The starting design is an antibody Fv directed at a copper amine oxidase N-terminal domain-containing protein from Paenibacillaceae.

Target: MYGELNIDDMPLVSAPLLNIVNGRSEVPMRYLFELFGARVEWNKTTQTITAVKNGLSLKMTINSNIAYINGKTVHLDSPPHIIRYNTYVPLRFISESFGYEVEYNSADRSVDIWTGIMDNPSTQ

Starting design, numbered sequentially along each chain: VH: DVQLQESGPSLVKPSQTLSLTCSVTGDDFATKSWSWIRKFPGNRLEYMGYVDEDGDTDYNPSLKSRISITRDTSKNQYYLDLNSVTTEDTATYYCANEDDYYWGQGTLVTVSA VL: DIVLTQSPATLSVTPGNSVSLSCRASQSVDIVVHWYQQKSHESPRLLIKYANLRASGIPSRFRGRGRGTRFRLSINSVETEDFGMYFCQQLFDLPLTFGGGTKLEIK

In silico complex, binder last:
């Protein structure tokens, strides 16, 4: 099952087909955090991901359904996990944690994310 | 401004150890991972391996018995040692940043009797 | 090892025309493919991350796409400074591997 990812009505990302199962998608962690402009730290001993942007601190642990947004506990439907050499994270949870609106369009199986980051994508 | 500069011998004899240094300036050396990549004659690129911020390494299996990558954070340097070289190890060797994918200028190492 | 096959090996183009370069993986690498440019006597320069994200400072005429086993790098309206070698790299699984390259040259 496939769907497109759209950021701020911009097909600039040329979005890869997303695996969307029961309205949930996952993507490589560094792809998503690069897209959102967040700084990511990885602690390999604890297998913990910390992402920081503009006063937001997001902490997750591989294979754990428990995450933290600014220190407050949040329960994940889909935990982050490693596929081969890459960490995958849930698209909706991460996007909404940054305060972005996320819309799944069942008619065309697309995910729209409204960030404001893509103010002038043709020049970036 | 990030700069990576490879240094070391340009000529190494077969069976010897090829030793290179990468000096890094203008980057947060201590918190990042650093790699070695080589380009053979004919433009084939080979990823050799990396060293992370804790000094842990991961090597291309094709080189695992011969390669060692180490770092010295106090000098902002990391190193490649490739043992028991043959003429097939003749290549341009690049150091590179694993986080931002900046590459050094490359240094040609020729393995010849 | 995941093998990346780039085609064509050489692509001749007149400046101002558009081109598309192909990279095919021997097995799925999801979107975890980077593209590099290497001009004569220079080190490789990162162009595209994760199949479609332009690196900092890369002109919008460079666009990447693909997922799974098939990837393309498009260059709209090729400029004279674009001639050189182009490499794809997969970072999905170890060992990390590169394609054999496509040489973009003036027609």

Light-chain CDR-L3 lies along the target's Ile83 to Asn86, CDR-L1 and CDR-L2 meet around helical Tyr31, and heavy-chain CDR-H2 aspartates pair with the target's Lys44. All structures and binding outcomes here are computational estimates, and none has been measured. Each mutant is built from, and compared with, the best design so far.

What happens to complex formation with light-chain tyrosine in place of Phe92, tryptophan in place of Asp93 and valine in place of Leu94?

Result: It is predicted to be disfavoured. These CDR-L3 residues originally pack against target Ile83, Arg84 and Tyr85. The mutant has no reliable pose, but tryptophan cannot reproduce Asp93's salt bridge to Arg84, a possible cost.

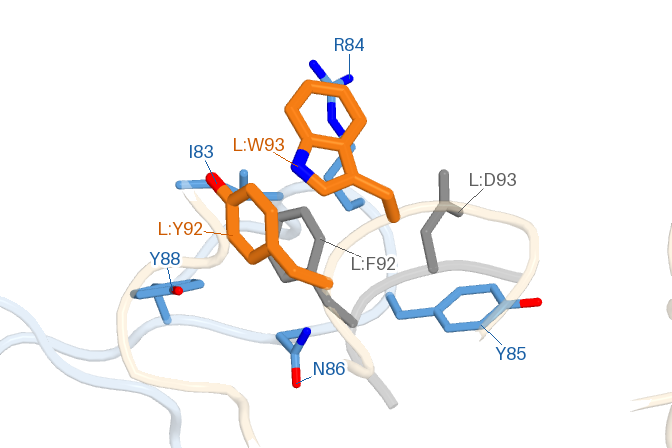
Light-chain Tyr92 and Trp93 near target Ile83 to Asn86, with old side chains gray, new ones orange and target residues blue. Each close-up shows one of several predicted models, with close polar atoms joined by dashes; only those that persist from model to model count as bonds in the text.

Would light-chain leucine in place of Ile31, tyrosine in place of Phe92 and aspartate in place of Leu96 tighten or loosen the grip?

Result: Loosen it greatly, by prediction, leaving the placement uncertain. Ile31 in CDR-L1 normally touches target Pro28 and Tyr31, and Leu96 in CDR-L3 touches Tyr85. A charge may suit that aromatic neighbour poorly.

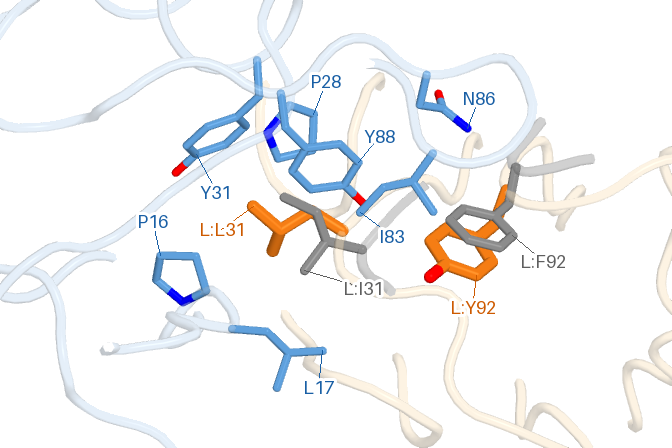
Light-chain Tyr92 and Leu31 with target Pro28, Tyr31 and Ile83.

How would heavy-chain serine in place of Asp56, with light-chain glycine in place of Leu91 and glutamate in place of Leu96, change the interaction?

Result: It is predicted to weaken, with no dependable pose. Serine cannot keep the salt bridge to target Lys44, and glutamate puts charge where leucine met Tyr85. Leu91 bonds to target Asn86 through its backbone, which glycine might make too flexible.

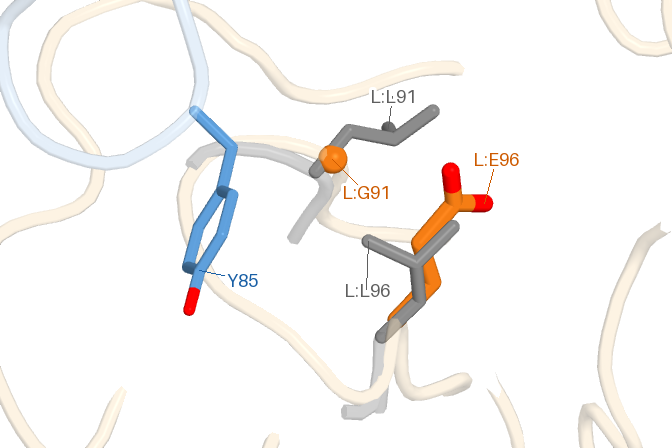
Light-chain Gly91 and Glu96 with target Tyr85.

Say the light chain takes tyrosine in place of Ile31, leucine in place of Phe92 and glutamate in place of Asp93. Gain, loss or no real change?

Result: A large predicted loss, and the pose is unresolved. Glutamate keeps the charge that paired with target Arg84, so charge alone seems insufficient. Tyrosine might crowd target Pro28, and leucine lacks the ring that met Ile83.

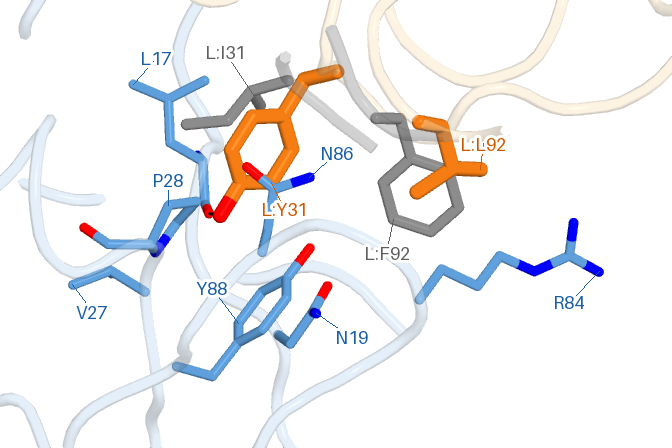
Light-chain Tyr31 and Leu92 with target Pro28, Arg84 and Asn86.

Should light-chain glutamine in place of Asn52, phenylalanine in place of Leu53 and asparagine in place of Asp93 boost binding?

Result: No, a steep decline is expected, without a trustworthy pose. In CDR-L2, Asn52 originally hydrogen-bonds to target Tyr31 and Leu53 rests against it. Both become larger, while Asn93 removes the charge facing target Arg84. Any could be responsible.

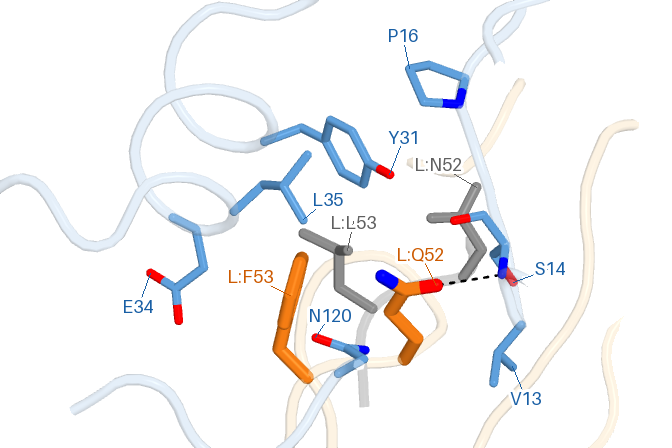
Light-chain Gln52 and Phe53 with target Val13, Tyr31 and Glu34.

How does complex formation respond to light-chain isoleucine in place of Tyr50 and tyrosine in place of Leu94?

Result: It is predicted to be disfavoured. Ile50 in CDR-L2 keeps the contacts with target Arg30 and Tyr31 and adds Glu34, while Tyr94 still meets Tyr85. However, the binder shifts, and light-chain Phe92's backbone hydrogen bond and Leu96's packing with Tyr85 disappear, which may explain the decline.

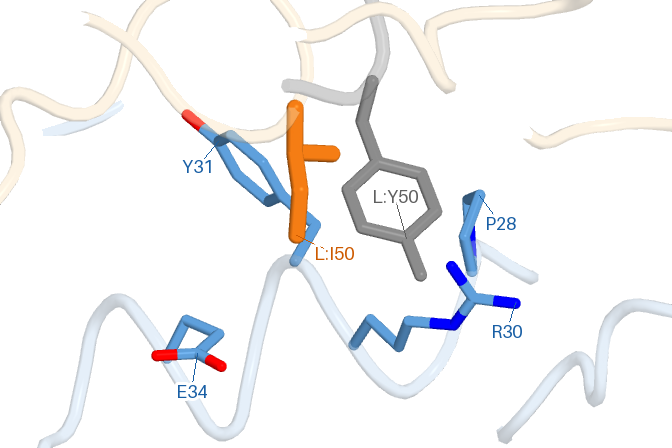
Light-chain Ile50 with target Arg30, Tyr31 and Glu34.

Would heavy-chain leucine in place of Asp54, with light-chain aspartate in place of Val32 and isoleucine in place of Phe92, tighten or loosen the grip?

Result: Loosen it sharply, the prediction says, and no clear pose emerges. Leucine cannot form Asp54's salt bridge to target Lys44. Aspartate brings charge where valine in CDR-L1 packed against target Asn86, and position 92 loses its ring.

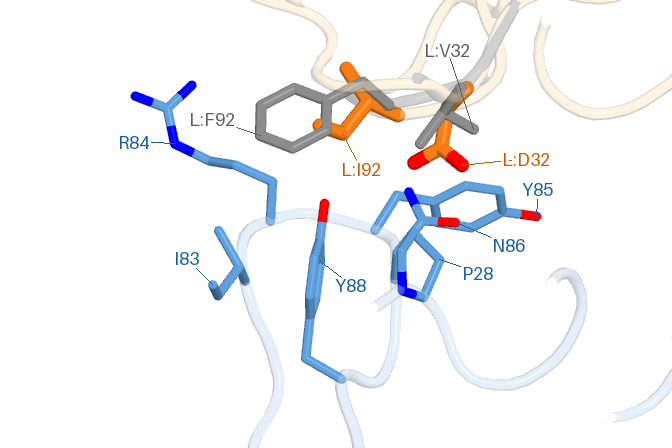
Light-chain Ile92 and Asp32, laid onto the earlier design's pose, with target Pro28, Ile83 and Asn86.

How would heavy-chain phenylalanine in place of Tyr50, with light-chain glutamine in place of Ile31 and leucine in place of Phe92, change the interaction?

Result: It is predicted to weaken greatly, with placement in doubt. Heavy-chain Tyr50 in CDR-H2 only grazes target Tyr85, so disturbed light-chain packing at Pro28, Tyr31 and Ile83 seems the likelier cause.

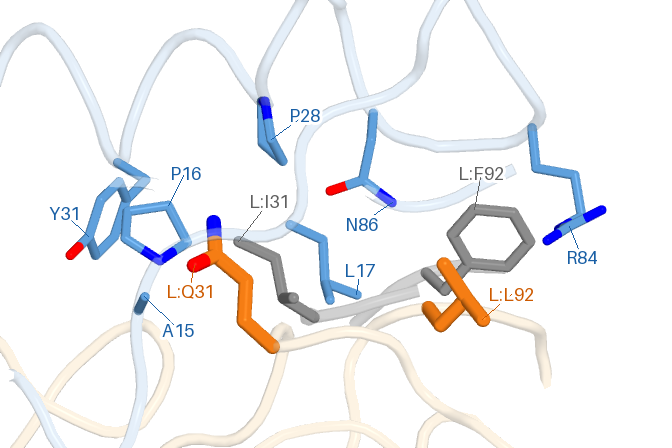
Light-chain Leu92 and Gln31 with target Pro28, Tyr31 and Arg84.

Say the light chain takes tyrosine in place of Gln27, histidine in place of Asn52 and valine in place of Leu91. Gain, loss or no real change?

Result: A predicted gain, and all are carried forward. Tyr27 in CDR-L1 hydrogen-bonds to target Arg84, where glutamine had no lasting contact. His52 keeps the hydrogen bond to target Tyr31 and adds packing against it and Val13. Val91 retains the backbone bond to target Asn86 and now touches Tyr85. Extending contacts while preserving old ones plausibly helps, though no single mutation can be credited.

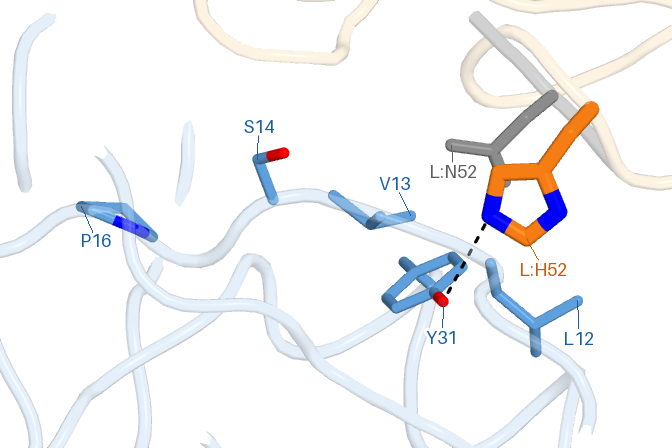
Light-chain His52 with target Val13 and Tyr31.

Should light-chain glutamate in place of Asp30 and glycine in place of Asp93 boost binding?

Result: No, expect a large decline and no settled pose. Asp30 in CDR-L1 hydrogen-bonds to target Tyr88, which longer glutamate might overshoot. Glycine has no side chain to offer target Arg84.

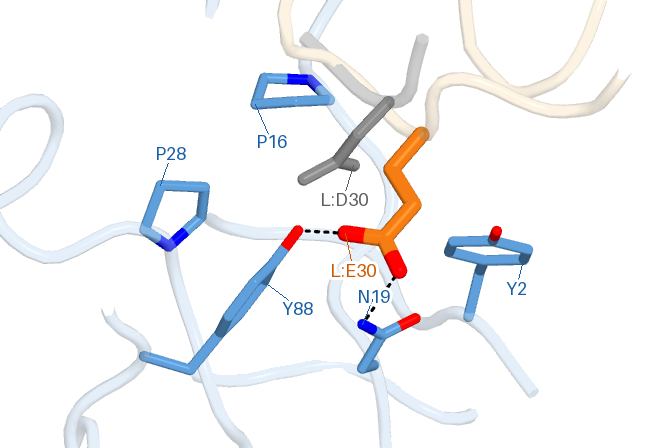
Light-chain Glu30 with target Asn19 and Tyr88.

What happens to complex formation with light-chain glycine in place of Lys49, lysine in place of Tyr50 and tryptophan in place of Leu96?

Result: It is predicted to be strongly disfavoured, with no credible pose. Glycine removes a framework salt bridge to target Glu34. Lys50 may be repelled by target Arg30, and tryptophan may crowd Tyr85.

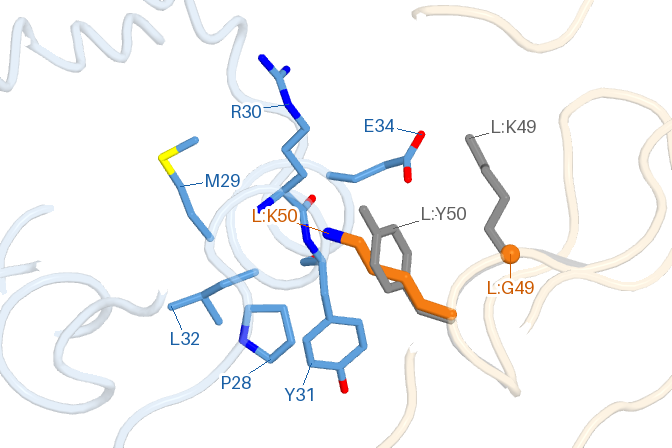
Light-chain Lys50 and Gly49, laid onto the earlier design's pose, with target Arg30, Tyr31 and Glu34.

Would light-chain isoleucine in place of Val32, asparagine in place of His52 and valine in place of Leu96 tighten or loosen the grip?

Result: Loosen it, by prediction. Ile32 adds target Pro28 to its Asn86 contact, and Asn52 trades Val13 for Ser14 while keeping Tyr31. Shorter Val96 loses target Tyr85, however, and light-chain Tyr27 loses its bond to Arg84. These losses may outweigh the additions.

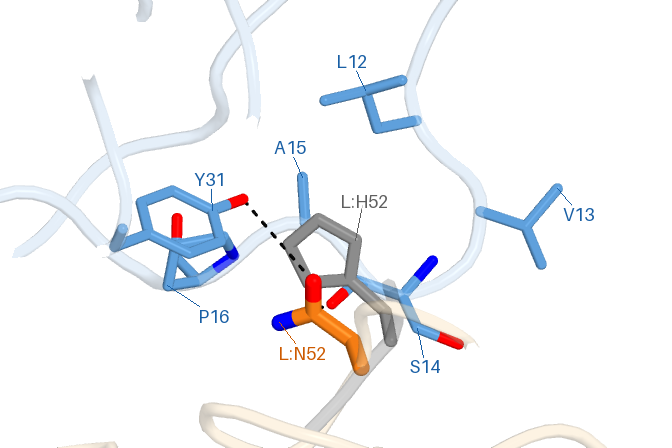
Light-chain Asn52 with target Val13, Ser14 and Tyr31.

How would heavy-chain leucine in place of Asp100 and light-chain methionine in place of Leu53 change the interaction?

Result: It is predicted to strengthen, and both are kept. Long, flexible Met53 extends the packing from target Tyr31 to Glu34 and Leu35, although light-chain Lys49 stops packing against Glu34. Neither residue at position 100 in CDR-H3 holds a steady contact, so methionine is the more evident contributor, though untested alone.

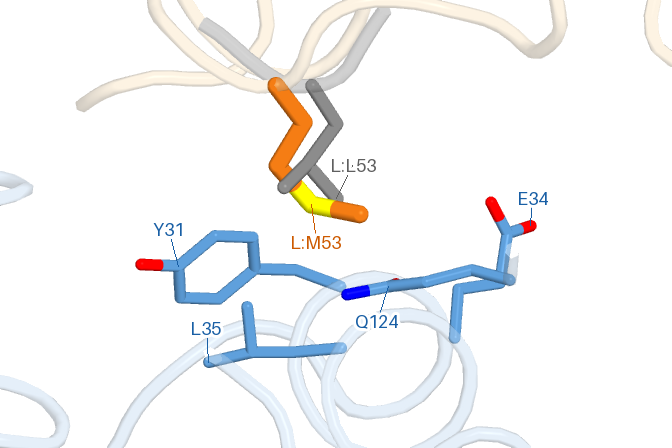
Light-chain Met53 with target Tyr31, Glu34 and Leu35.

Say we introduce heavy-chain aspartate in place of Ser33 and asparagine in place of Asp99, with light-chain isoleucine in place of Val32. Gain, loss or no real change?

Result: A predicted gain, and all are retained. Ile32 again reaches target Pro28 as well as Asn86. Position 33 in CDR-H1 still has no steady contact, while Asn99 in CDR-H3 just brushes target Glu34. Heavy-chain Tyr101 now packs against and hydrogen-bonds to Glu34, perhaps helped by the removal of Asp99's negative charge, and heavy-chain Tyr50 settles against target Tyr85.

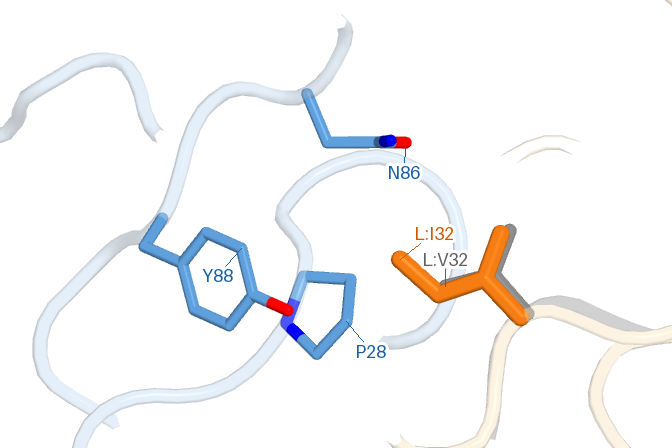
Light-chain Ile32 with target Pro28 and Asn86.

Should light-chain glutamine in place of Tyr50 and tyrosine in place of Asp93 boost binding?

Result: No, a severe decline is predicted, with the pose uncertain. Losing the ring against target Arg30 and Tyr31, the charge against Arg84, or both could account for it.

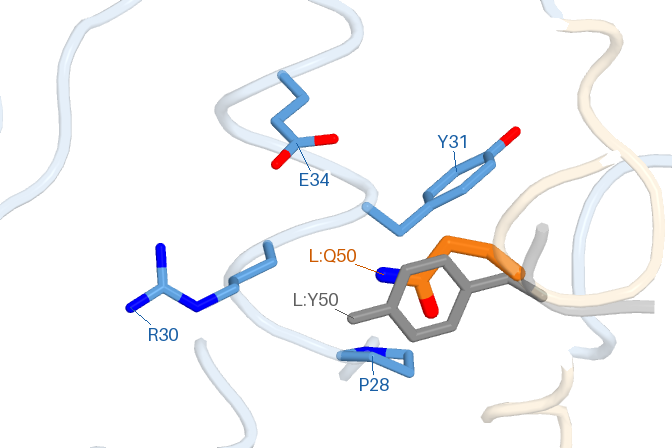
Light-chain Gln50 with target Arg30 and Tyr31.

How does complex formation respond to light-chain asparagine in place of Asp30, arginine in place of Tyr50 and tryptophan in place of Phe92?

Result: It is predicted to be heavily disfavoured, and no convincing pose appears. Asparagine may bond less well to target Tyr88, arginine would face like-charged Arg30, and tryptophan may be too large beside Ile83.

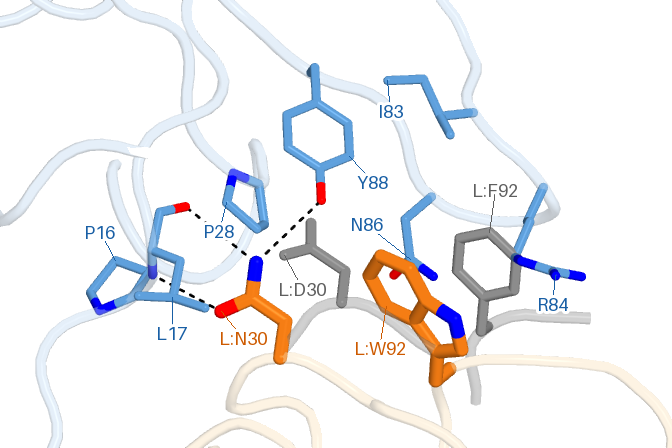
Light-chain Trp92 and Asn30 with target Ile83, Arg84 and Tyr88.

Would heavy-chain tyrosine in place of Asp99's successor Asn99, with light-chain arginine in place of Ile32 and isoleucine in place of Leu96, tighten or loosen the grip?

Result: Loosen it greatly, by prediction. Tyr99 and Arg32 add hydrogen bonds to target Arg30 and Asn86 respectively, but the binder shifts toward Ser14 and Leu17. Ile96 and heavy-chain Tyr50 lose target Tyr85, and heavy-chain Asp54 and Asp56 lose their salt bridges to Lys44. The new bonds apparently cannot compensate.

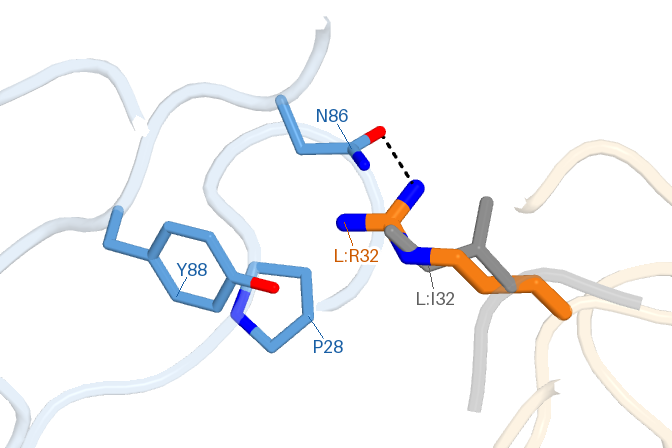
Light-chain Arg32 with target Pro28 and Asn86.

The best design overall carries heavy-chain Asp33, Asn99 and Leu100 with light-chain Tyr27, Ile32, His52, Met53 and Val91. It is predicted to bind far better than the start, with moderate confidence in its interface.

Final design: VH: DVQLQESGPSLVKPSQTLSLTCSVTGDDFATKDWSWIRKFPGNRLEYMGYVDEDGDTDYNPSLKSRISITRDTSKNQYYLDLNSVTTEDTATYYCANENLYYWGQGTLVTVSA VL: DIVLTQSPATLSVTPGNSVSLSCRASYSVDIIVHWYQQKSHESPRLLIKYAHMRASGIPSRFRGRGRGTRFRLSINSVETEDFGMYFCQQVFDLPLTFGGGTKLEIK

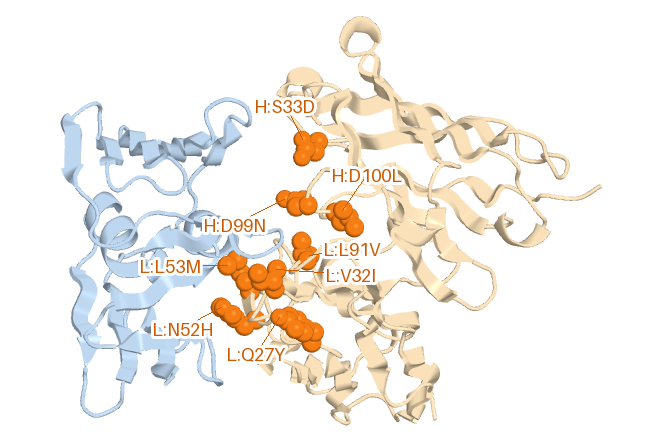
The final complex, with target pale blue, binder pale orange and side chains that differ from the start as orange spheres.

The predictions favour an intact light-chain core: aromatic Phe92 against target Ile83 and Arg84, acidic Asp93 paired with Arg84, Leu94 and Leu96 against Tyr85, and Ile31 and Tyr50 against Tyr31. Every mutant altering these fares worse, although mutations always come in groups. Polar partners also appear valuable: heavy-chain Asp52, Asp54 and Asp56 for target Lys44, light-chain Lys49 and heavy-chain Tyr101 for Glu34, and light-chain Asp30 for Tyr88.

Predicted gains accompany added contacts around that core, from rings able to hydrogen-bond at light-chain 27 and 52 and well-fitting hydrophobic side chains at 32, 53 and 91. The predictions argue against charge at light-chain 32, 50 or 96, removing the acids that face the target's basic residues, and new contacts that come at the price of shifting the binder.